Reworking a Helical Minibinder Against a YlbF Family Regulator

The target is a YlbF family regulator from a Tissierellia bacterium, possibly one domain of a longer protein. Its surface here is mostly helical, with greasy residues set among glutamines.

Target sequence: MNPYDKARELAKAIEGSAQYKNFQEAKALIEEKPSAKAMVEDFQKKQLELQKRVLAGEEIDEKAQENLQELYSVLALDPDAANFLNTEFSLGQMIQEIMNILTDVLER

The starting binder is a 91-residue minibinder built from four helices.

Starting design: SEEEEDEEGDEILEALARRFGMSFFYALKIRRLMRRLEEAEDEEEIERLKLKIRIKLMQLKMMAIVQGYSPEQMAAFDEMERRILEAIAAR

A model of the two together, with the target as the first chain:
Amino acid sequence: MNPYDKARELAKAIEGSAQYKNFQEAKALIEEKPSAKAMVEDFQKKQLELQKRVLAGEEIDEKAQENLQELYSVLALDPDAANFLNTEFSLGQMIQEIMNILTDVLER
Amino acid sequence: SEEEEDEEGDEILEALARRFGMSFFYALKIRRLMRRLEEAEDEEEIERLKLKIRIKLMQLKMMAIVQGYSPEQMAAFDEMERRILEAIAAR
């Protein structure tokens, strides 16, 4: 069994997956909606800032969590923004599960 | 087992990740691993935890690429990654 051939097959499987296609479609739709795109980008910036504070060992500020939850609730009212966030999460989850399969071998 | 404990904790953190993002989920996993590393005394366990942290950082960086981090955001990520790698190397 040639692992390079299997890796190429995996790449094609990812590209043909519902998760990848749904994400690409949702991304294209958001690009056509400047207001929704700006809100998604602001949400992602706040996610990144919270991520950085966690990695620095800071306790999660309750106000920051409430602010992010409130913004998410507003974004969820726009079906295209909500779908973009859902597809981004689903794609990320699939990629991480695949990475876990690979890295589990290396951790043995 | 460690893998079963990680999966159980992952389910709880995954519920939060839908609202705070997949990258937030992975940041919490990295901090959890770093806390376990601080408490570890067995050399084999220490090296295993270091490897897990490095792998999770690579996964987090892949998410940064998917999310389209700007050059400034990626530079900030790289600096934070460097500090974490230095901290775990000291063990």
């Amino acid at each position: 069994m040639n692992p390079y051939d299997k890796a190429r097959e995996l790449a094609k499987a990812i590209e043909g997956s519902a998760q990848y296609k749904n994400f690409q479609e949702a991304k294209a739709l958001i690009e056509e909606k400047p207001s929704a795109k700006a809100m998604v980008e602001d949400f992602q910036k706040k996610q990144l800032e919270l991520q950085k504070r966690v990695l620095a060992g800071e306790e999660i500020d309750e106000k920051a969590q409430e602010n992010l939850q409130e913004l998410y609730s507003v974004l969820a009212l726009d079906p295209d923004a909500a779908n973009f966030l859902n597809t981004e999460f689903s794609l990320g989850q699939m990629i991480q599960e695949i990475m876990n399969i690979l890295t589990d071998v290396l951790e043995r | 087992s460690e893998e079963e404990e990680d999966e159980e904790g992952d389910e709880i953190l995954e519920a939060l990740a839908r609202r705070f993002g997949m990258s937030f989920f992975y940041a919490l996993k990295i901090r959890r691993l770093m806390r376990r590393l601080e408490e570890a005394e067995d050399e084999e366990e220490i090296e295993r935890l270091k490897l897990k942290i490095r792998i999770k950082l690579m996964q987090l960086k892949m998410m940064a690429i998917v999310q389209g981090y700007s050059p400034e955001q990626m530079a900030a990520f790289d600096e934070m990654e460097r500090r974490i790698l230095e901290a775990i190397a000291a063990r």

It sat with its first two helices across the target. On helix 1, the binder's R19 hydrogen-bonded to the target's Q69, and F20 lay over Q65 and L68. On helix 2, M22 met F89, G92, Q93 and Q96, while A27 and R31 sat near V54 and L55. Helix 3 ran beside M99, N100, T103 and E107. Y69, in a loop, and helix 4 covered L48 and L55. Every structure and every outcome below was computed, not measured, and the predicted effects on binding may be wrong.

Variant 1. The mutations were L28M + M63Y + Q67H, all on the binder. L28 sat against the target's V54, M63 against G92, and Q67 only grazed Q47 and E88. The resulting binder was predicted to hold the target about as tightly as the best design so far, so none of the three was carried forward. M28 stayed on V54 and H67 reached F23 and E88, but Y63 had little to touch beyond the edge of E88. The new contact at 67 may simply have offset the one lost at 63.

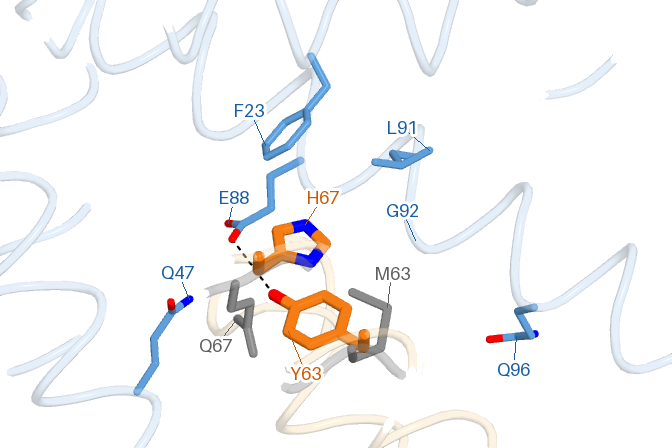
Q67H and M63Y in the binder, near the target's F23, Q47, E88, L91, G92 and Q96, with the old side chains in gray, the new ones in orange and the target's residues in blue. Only one of the repeated predictions is pictured each time, with dashes for its possible hydrogen bonds; the text goes by what most predictions agree on, which may be fewer bonds.

Variant 2. This one combined M22L + M62V + Q67E. M22 lay on F89, G92, Q93 and Q96, M62 touched M99, and Q67 made only slight contact with the target. The call on this variant was probably tighter than the best design so far, and all three mutations were kept. L22 held F89, G92 and Q93 but let go of Q96, and V62 still met M99. E67 ended near E88, another acid, so the contacts don't explain the gain. Nor can it be pinned on any one of the three.

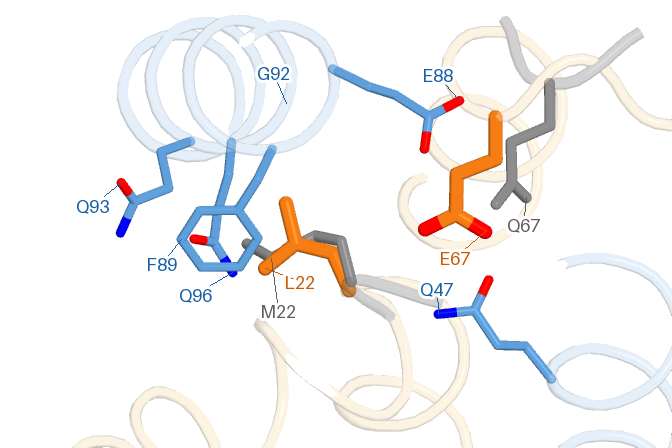
M22L and Q67E in the binder, near the target's Q47, E88, F89, G92, Q93 and Q96.

Variant 3. Next came R31Y + Q59K + M80A. R31 lay along V54, L55 and G57, and its side chain hydrogen-bonded to the backbone of L55. Q59 sat on M99 and bonded to N100 and T103, while M80 covered L55 and A56. The expected effect on the binder's hold was tighter, and the three mutations joined the best design so far. Y31 settled on V54, G57 and E59, K59 kept its hydrogen bonds and added contact with T103, and A80 still met L55. One plausible reason is that tyrosine's ring covered the end of the target's helix and the loop after it without arginine's charge.

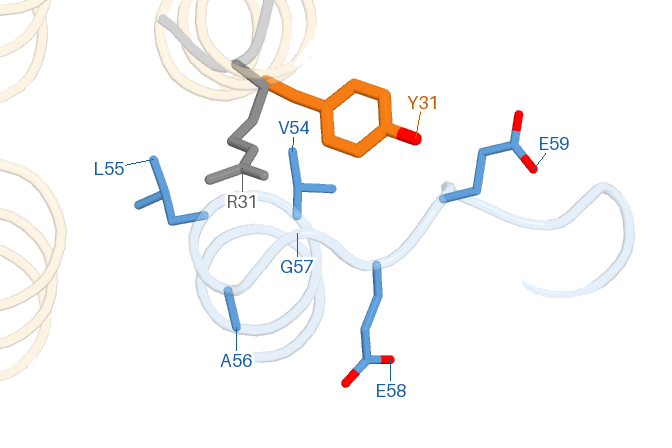
R31Y in the binder, near the target's V54, L55, A56, G57, E58 and E59.

Variant 4. Here the mutations were R19Y + A27H + E67D. R19 hydrogen-bonded to Q69 and lay on Y72, A27 touched Q51 and L55, and E67 bonded to Q44 through its backbone while lying against E88. The sequence was predicted to bind the target much more loosely, so the best design so far stood. Y19 kept contact with Q69 and Y72 but lost the side-chain hydrogen bond, and D67 lost both its link to Q44 and its contact with E88. H27 still met Q51 and L55, though a bulky polar ring may suit that greasy spot poorly. The three effects can't be separated.

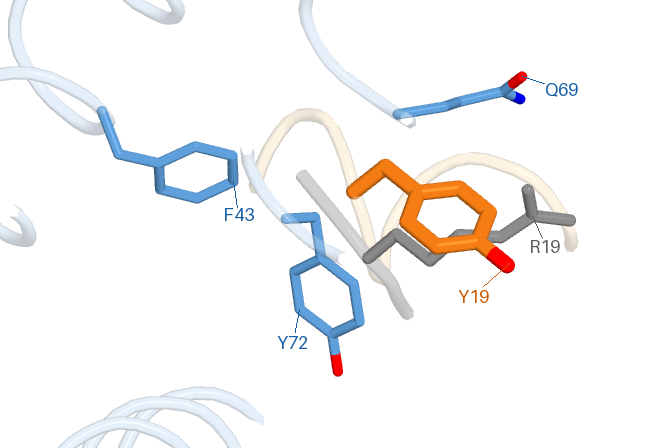
R19Y in the binder, near the target's F43, Q69 and Y72.

Variant 5. The set was R18M + F20T + E67Y. R18 lay on F89; F20 covered F43, L68 and Q69, with its backbone bonded to Q47; E67 sat against E88. The model rated the resulting binder looser than the best design so far, and none of the mutations was kept. M18 held F89 and added Y72, and Y67 gained a side-chain hydrogen bond to the backbone of E88. T20 kept its backbone bond but no longer reached F43. Threonine is small and has no ring, which probably left greasy surface uncovered there.

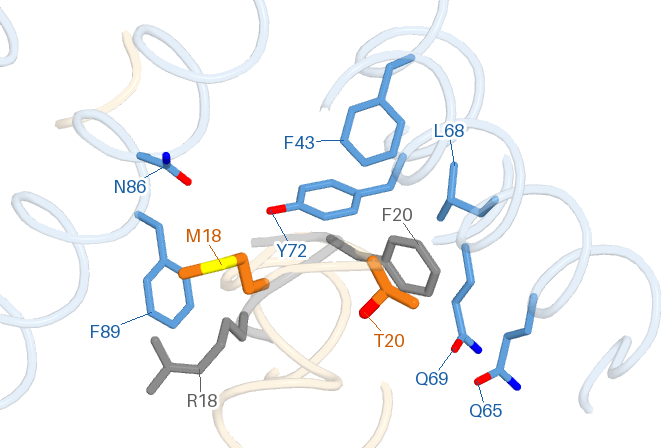
F20T and R18M in the binder, near the target's F43, Q65, L68, Q69, Y72, N86 and F89.

Variant 6. Two mutations were made, R19Q + K59N. R19 hydrogen-bonded to Q69 and lay on Y72, and K59 bonded to N100 and T103 while resting on M99 and T103. The computed verdict was probably indistinguishable from the best design so far, which stayed as it was. Q19 kept Y72 but lost the bond to Q69, and N59 kept only M99. Both new side chains are shorter, which likely explains the lost reach. The contacts don't show why so little changed overall.

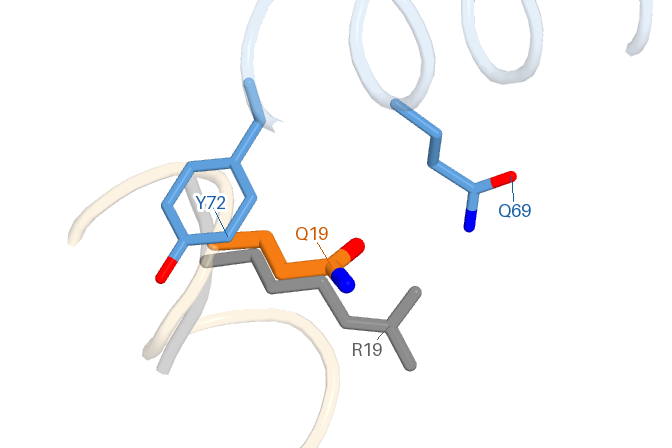
R19Q in the binder, near the target's Q69 and Y72.

Variant 7. This variant carried K59R + Q73L + F77W. K59 was bonded to N100 and T103, Q73 lay on L48, and F77 sat against L48 and Q51. The predicted effect on the binder's hold was much looser, and the mutations were dropped. R59 kept both hydrogen bonds and added a salt bridge to E107, and L73 spread over Q44, K45 and L48. W77, however, was left just grazing L48, perhaps because tryptophan was too large for the space. With three changes at once, that remains a suspicion.

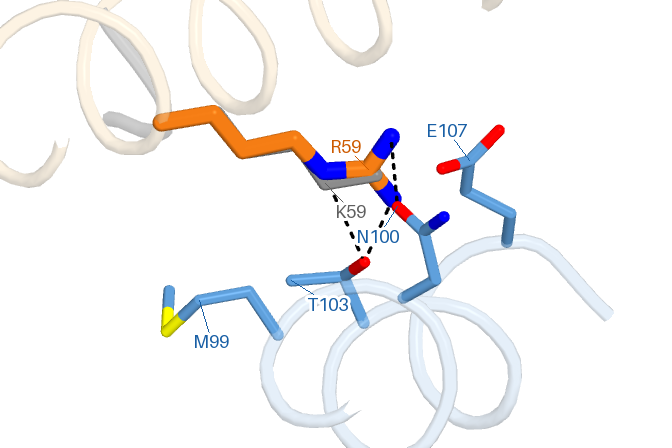
K59R in the binder, near the target's M99, N100, T103 and E107.

Variant 8. The mutations were R18D + L28K + F77W. R18 lay on F89, L28 on V54, and F77 on L48 and Q51. This sequence was modelled as binding the target far more loosely, and the best design so far was unchanged. D18 and K28 kept their neighbors, while W77 moved to L55 and gave up L48 and Q51. K28 also placed a positive charge beside greasy V54, which is a likely cost. Any of the three could have done the damage.

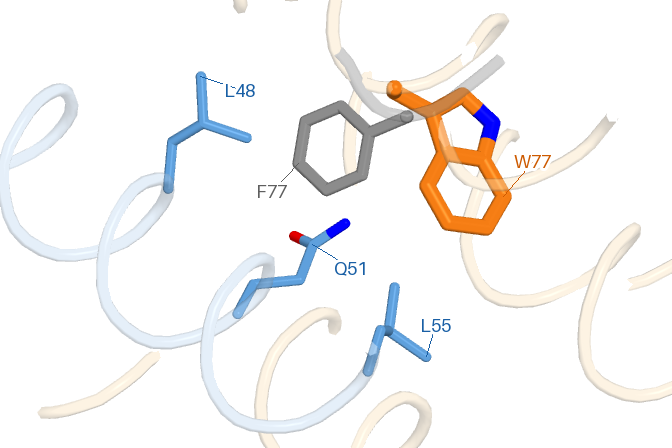
F77W in the binder, near the target's L48, Q51 and L55.

Variant 9. A27V + A76V came next. A27 touched Q51 and L55, and A76 rested on K52. The resulting binder was predicted to be tighter than the best design so far, and both mutations were carried forward. V27 met V54 as well as Q51 and L55, and V76 added L48 to K52. In both places the larger greasy side chain probably filled space that alanine had left open, though the two weren't tested apart.

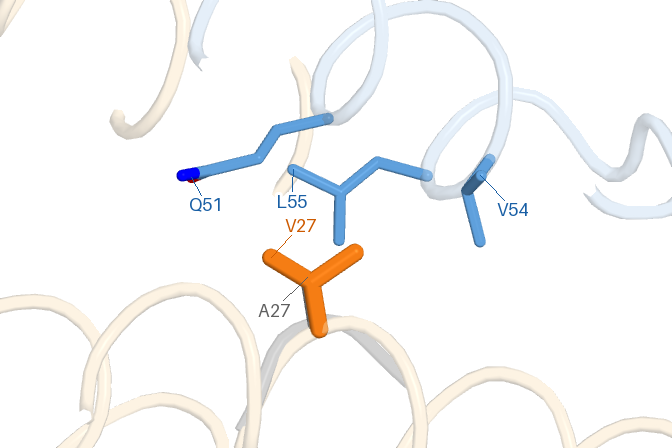
A27V in the binder, near the target's Q51, V54 and L55.

Variant 10. Here F20W + Y26E + V62I were combined. F20 covered F43, Q65, L68 and Q69, with its backbone bonded to Q47. Y26 both bonded to Q96 and lay against it, and V62 touched M99. The assessment was probably looser than the best design so far, so nothing was kept. W20 lost F43 and Q69, and I62 still met M99. E26 kept the hydrogen bond to Q96 but not the broader contact, likely because glutamate has no ring to lay there.

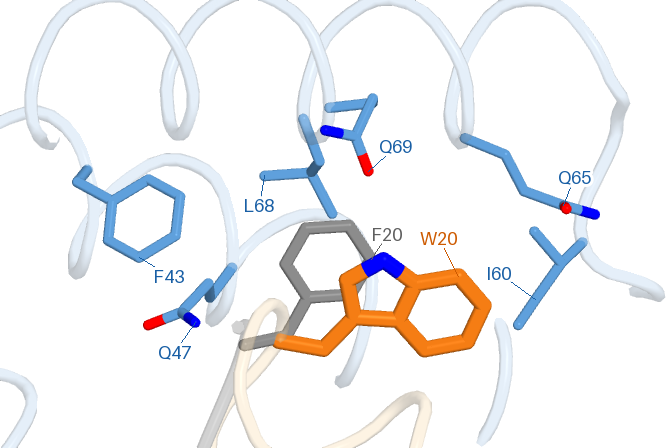
F20W in the binder, near the target's F43, Q47, I60, Q65, L68 and Q69.

Variant 11. The changes were L22V + S23T + E45D. L22 lay on F89, G92 and Q93, S23 hydrogen-bonded to Q51, and E45 had no lasting contact with the target. The expected effect on the hold was looser, and the best design so far stood. T23 kept its bond to Q51 and D45 still touched nothing, but V22 lost Q93. Valine is shorter than leucine, which may account for the lost reach.

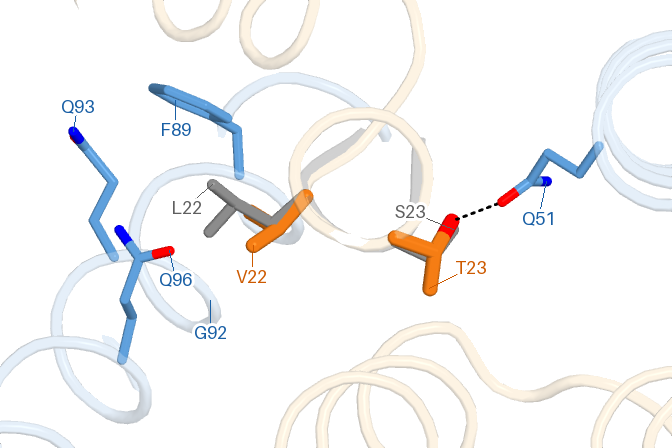
L22V and S23T in the binder, near the target's Q51, F89, G92, Q93 and Q96.

Variant 12. This variant joined V27T + R35K + F77L. V27 lay on Q51, V54 and L55, R35 only skimmed G57, and F77 covered L48, Q51 and L55. The sequence was predicted to bind with unchanged tightness, and the best design so far was retained. T27 kept all its neighbors and gained a hydrogen bond to Q51, while L77 held on to L48 alone. Threonine is close to valine in size, so it probably filled the same space.

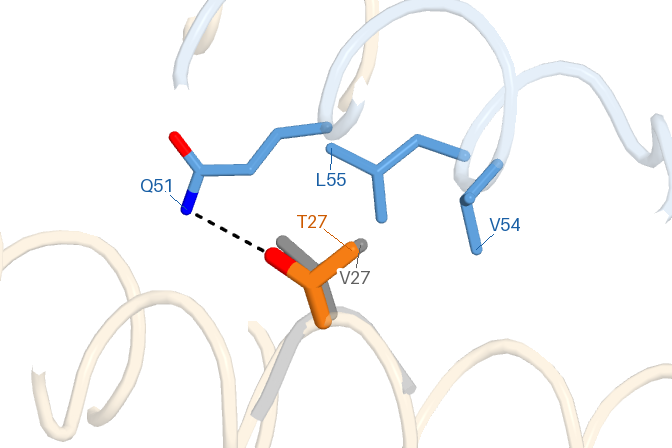
V27T in the binder, near the target's Q51, V54 and L55.

Variant 13. R35L + F77E were made together. R35 only skimmed G57, and F77 covered L48, Q51 and L55. The model judged the resulting binder far looser than the best design so far, and neither mutation was kept. L35 had no lasting contact, and E77 kept L48 but lost Q51 and L55. A negative charge among greasy residues is a likely cost, though R35L can't be ruled out as a contributor.

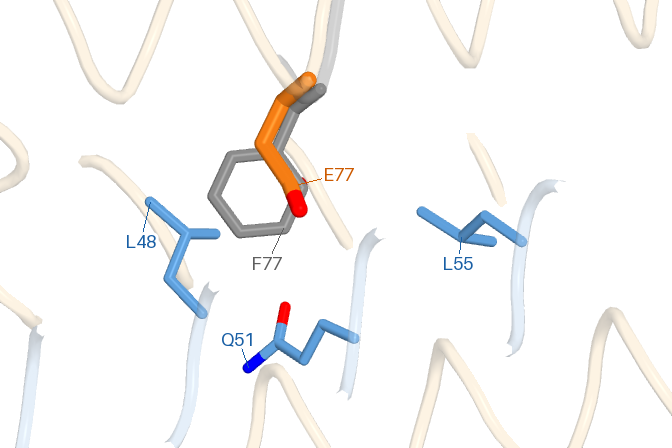
F77E in the binder, near the target's L48, Q51 and L55.

Variant 14. The pair was L28M + E67F. L28 lightly touched V54 and I60, and E67 lay against E88 with its backbone bonded to Q44. The forecast was probably much looser than the best design so far, which was left alone. M28 sat on I60, and F67 lay on F23, E88 and G92 without the bond to Q44. F20 also lost F43, Q69 and its backbone bond to Q47. L28M had been part of a neutral set earlier, so suspicion falls on E67F, perhaps because a greasy ring suits charged E88 poorly.

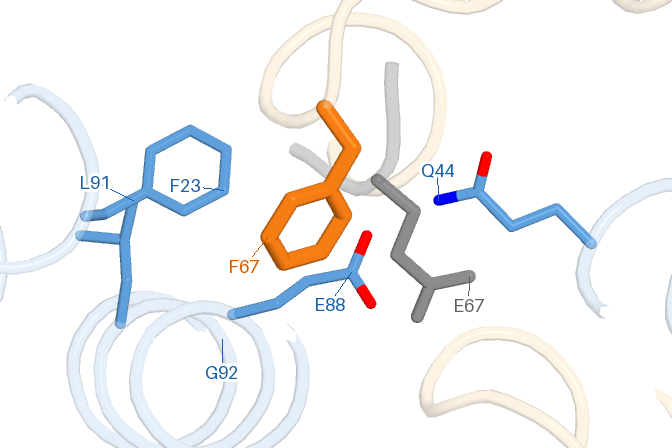
E67F in the binder, near the target's F23, Q44, E88, L91 and G92.

Variant 15. G21L + F24L + V66A were combined. G21 grazed Q47, F24 covered L50, Q51 and I60, and V66 touched L91. The computed effect on the hold was looser, and no mutation was carried forward. L21 gained firmer contact with Q47, but L24 lost I60 and A66 lost L91. Two smaller side chains probably covered less of the target's greasy surface, and L21 may have added trouble of its own.

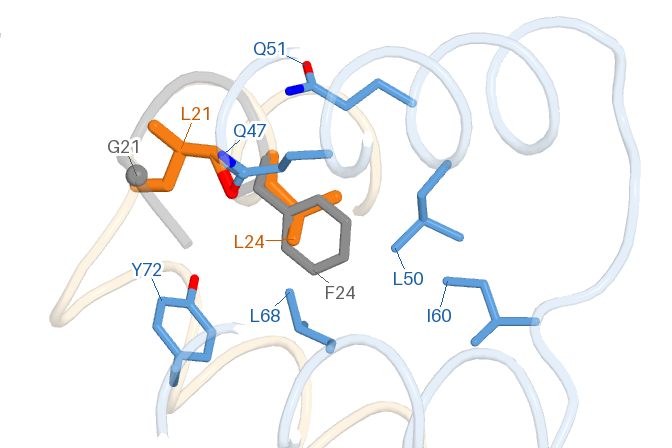
F24L and G21L in the binder, near the target's Q47, L50, Q51, I60, L68 and Y72.

Variant 16. The mutations were L22T + Y26T + A80W. L22 lay on F89, G92 and Q93, Y26 bonded to Q96 and rested on it, and A80 touched L55. This sequence was predicted to bind the target much more loosely, so the best design so far remained. T22 lost Q93, T26 lost its hydrogen bond and nearly all its contact with Q96, and W80 covered L55 and A56. Threonine's small size probably cost reach at both positions, while W80 may have been too bulky.

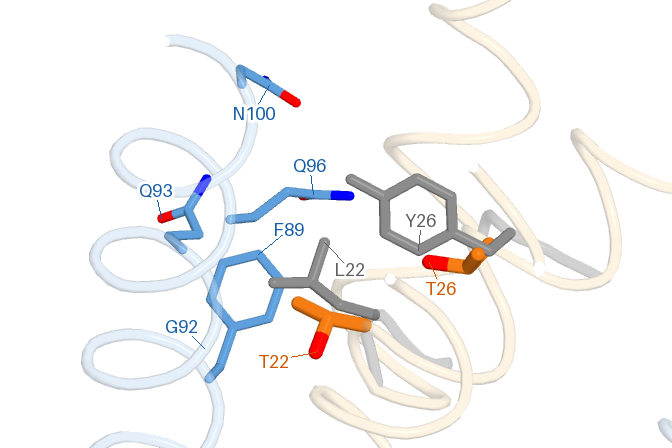
L22T and Y26T in the binder, near the target's F89, G92, Q93, Q96 and N100.

Variant 17. Q73R + V76S were made together. Q73 lay on L48, and V76 on L48 and K52. The resulting binder was predicted to be far looser than the best design so far, and both mutations were set aside. R73 gained hydrogen bonds to Q44 and to the backbone of E41, so its contacts don't explain the loss. S76 kept K52 but no longer met L48, a plausible cost of trading a greasy side chain for a small polar one.

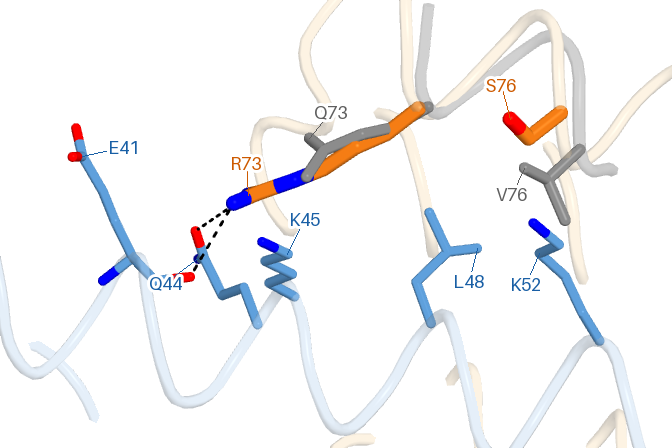
Q73R and V76S in the binder, near the target's E41, Q44, K45, L48 and K52.

The overall best was the design from variant 9. It carries M22L, A27V, R31Y, Q59K, M62V, Q67E, A76V and M80A, and it was predicted to bind far more tightly than the starting design.

Final design: SEEEEDEEGDEILEALARRFGLSFFYVLKIYRLMRRLEEAEDEEEIERLKLKIRIKLMKLKVMAIVEGYSPEQMAVFDEAERRILEAIAAR

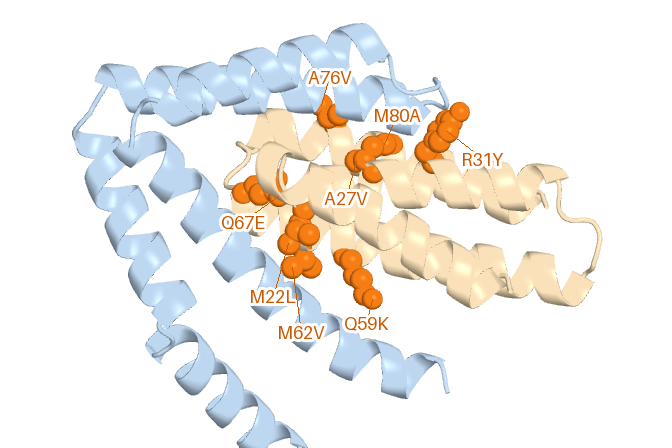
The whole final complex, with the target in pale blue, the binder in pale orange and the side chains that differ from the start shown as orange spheres.

What this target seems to want is a greasy, well-fitted binder face with a few polar contacts at its edges. The predictions favor phenylalanine at binder position 20, over the target's F43, Q65, L68 and Q69; sets with threonine or tryptophan there both came out looser. They favor leucine at 22, facing F89, G92 and Q93, over the shorter valine or threonine, and tyrosine at 26, against Q96.

Near V54 and L55, position 27 favors a mid-sized side chain: valine was in a tighter set and threonine in a neutral one, while histidine was in a much looser one. Tyrosine at 31 and valine at 76 also came with gains. Position 80 appears to favor small alanine over tryptophan. At 77, phenylalanine or leucine looks acceptable, whereas tryptophan and glutamate came only with large losses.

At the edges, lysine at 59 can bond to N100 and T103, but asparagine was in a neutral set, as was glutamine at 19, so neither position looks decisive. Glutamate at 67 is favored over aspartate, tyrosine and phenylalanine, even though the nearby E88 leaves the reason unclear.

What the predictions advise against is charge or excess bulk against L48, V54 and L55, and shortened side chains over F89, G92 and Q93. They also suggest that an added hydrogen bond or salt bridge is no guarantee of a tighter binder. Most mutations were tested in company, so these are leanings, not rules.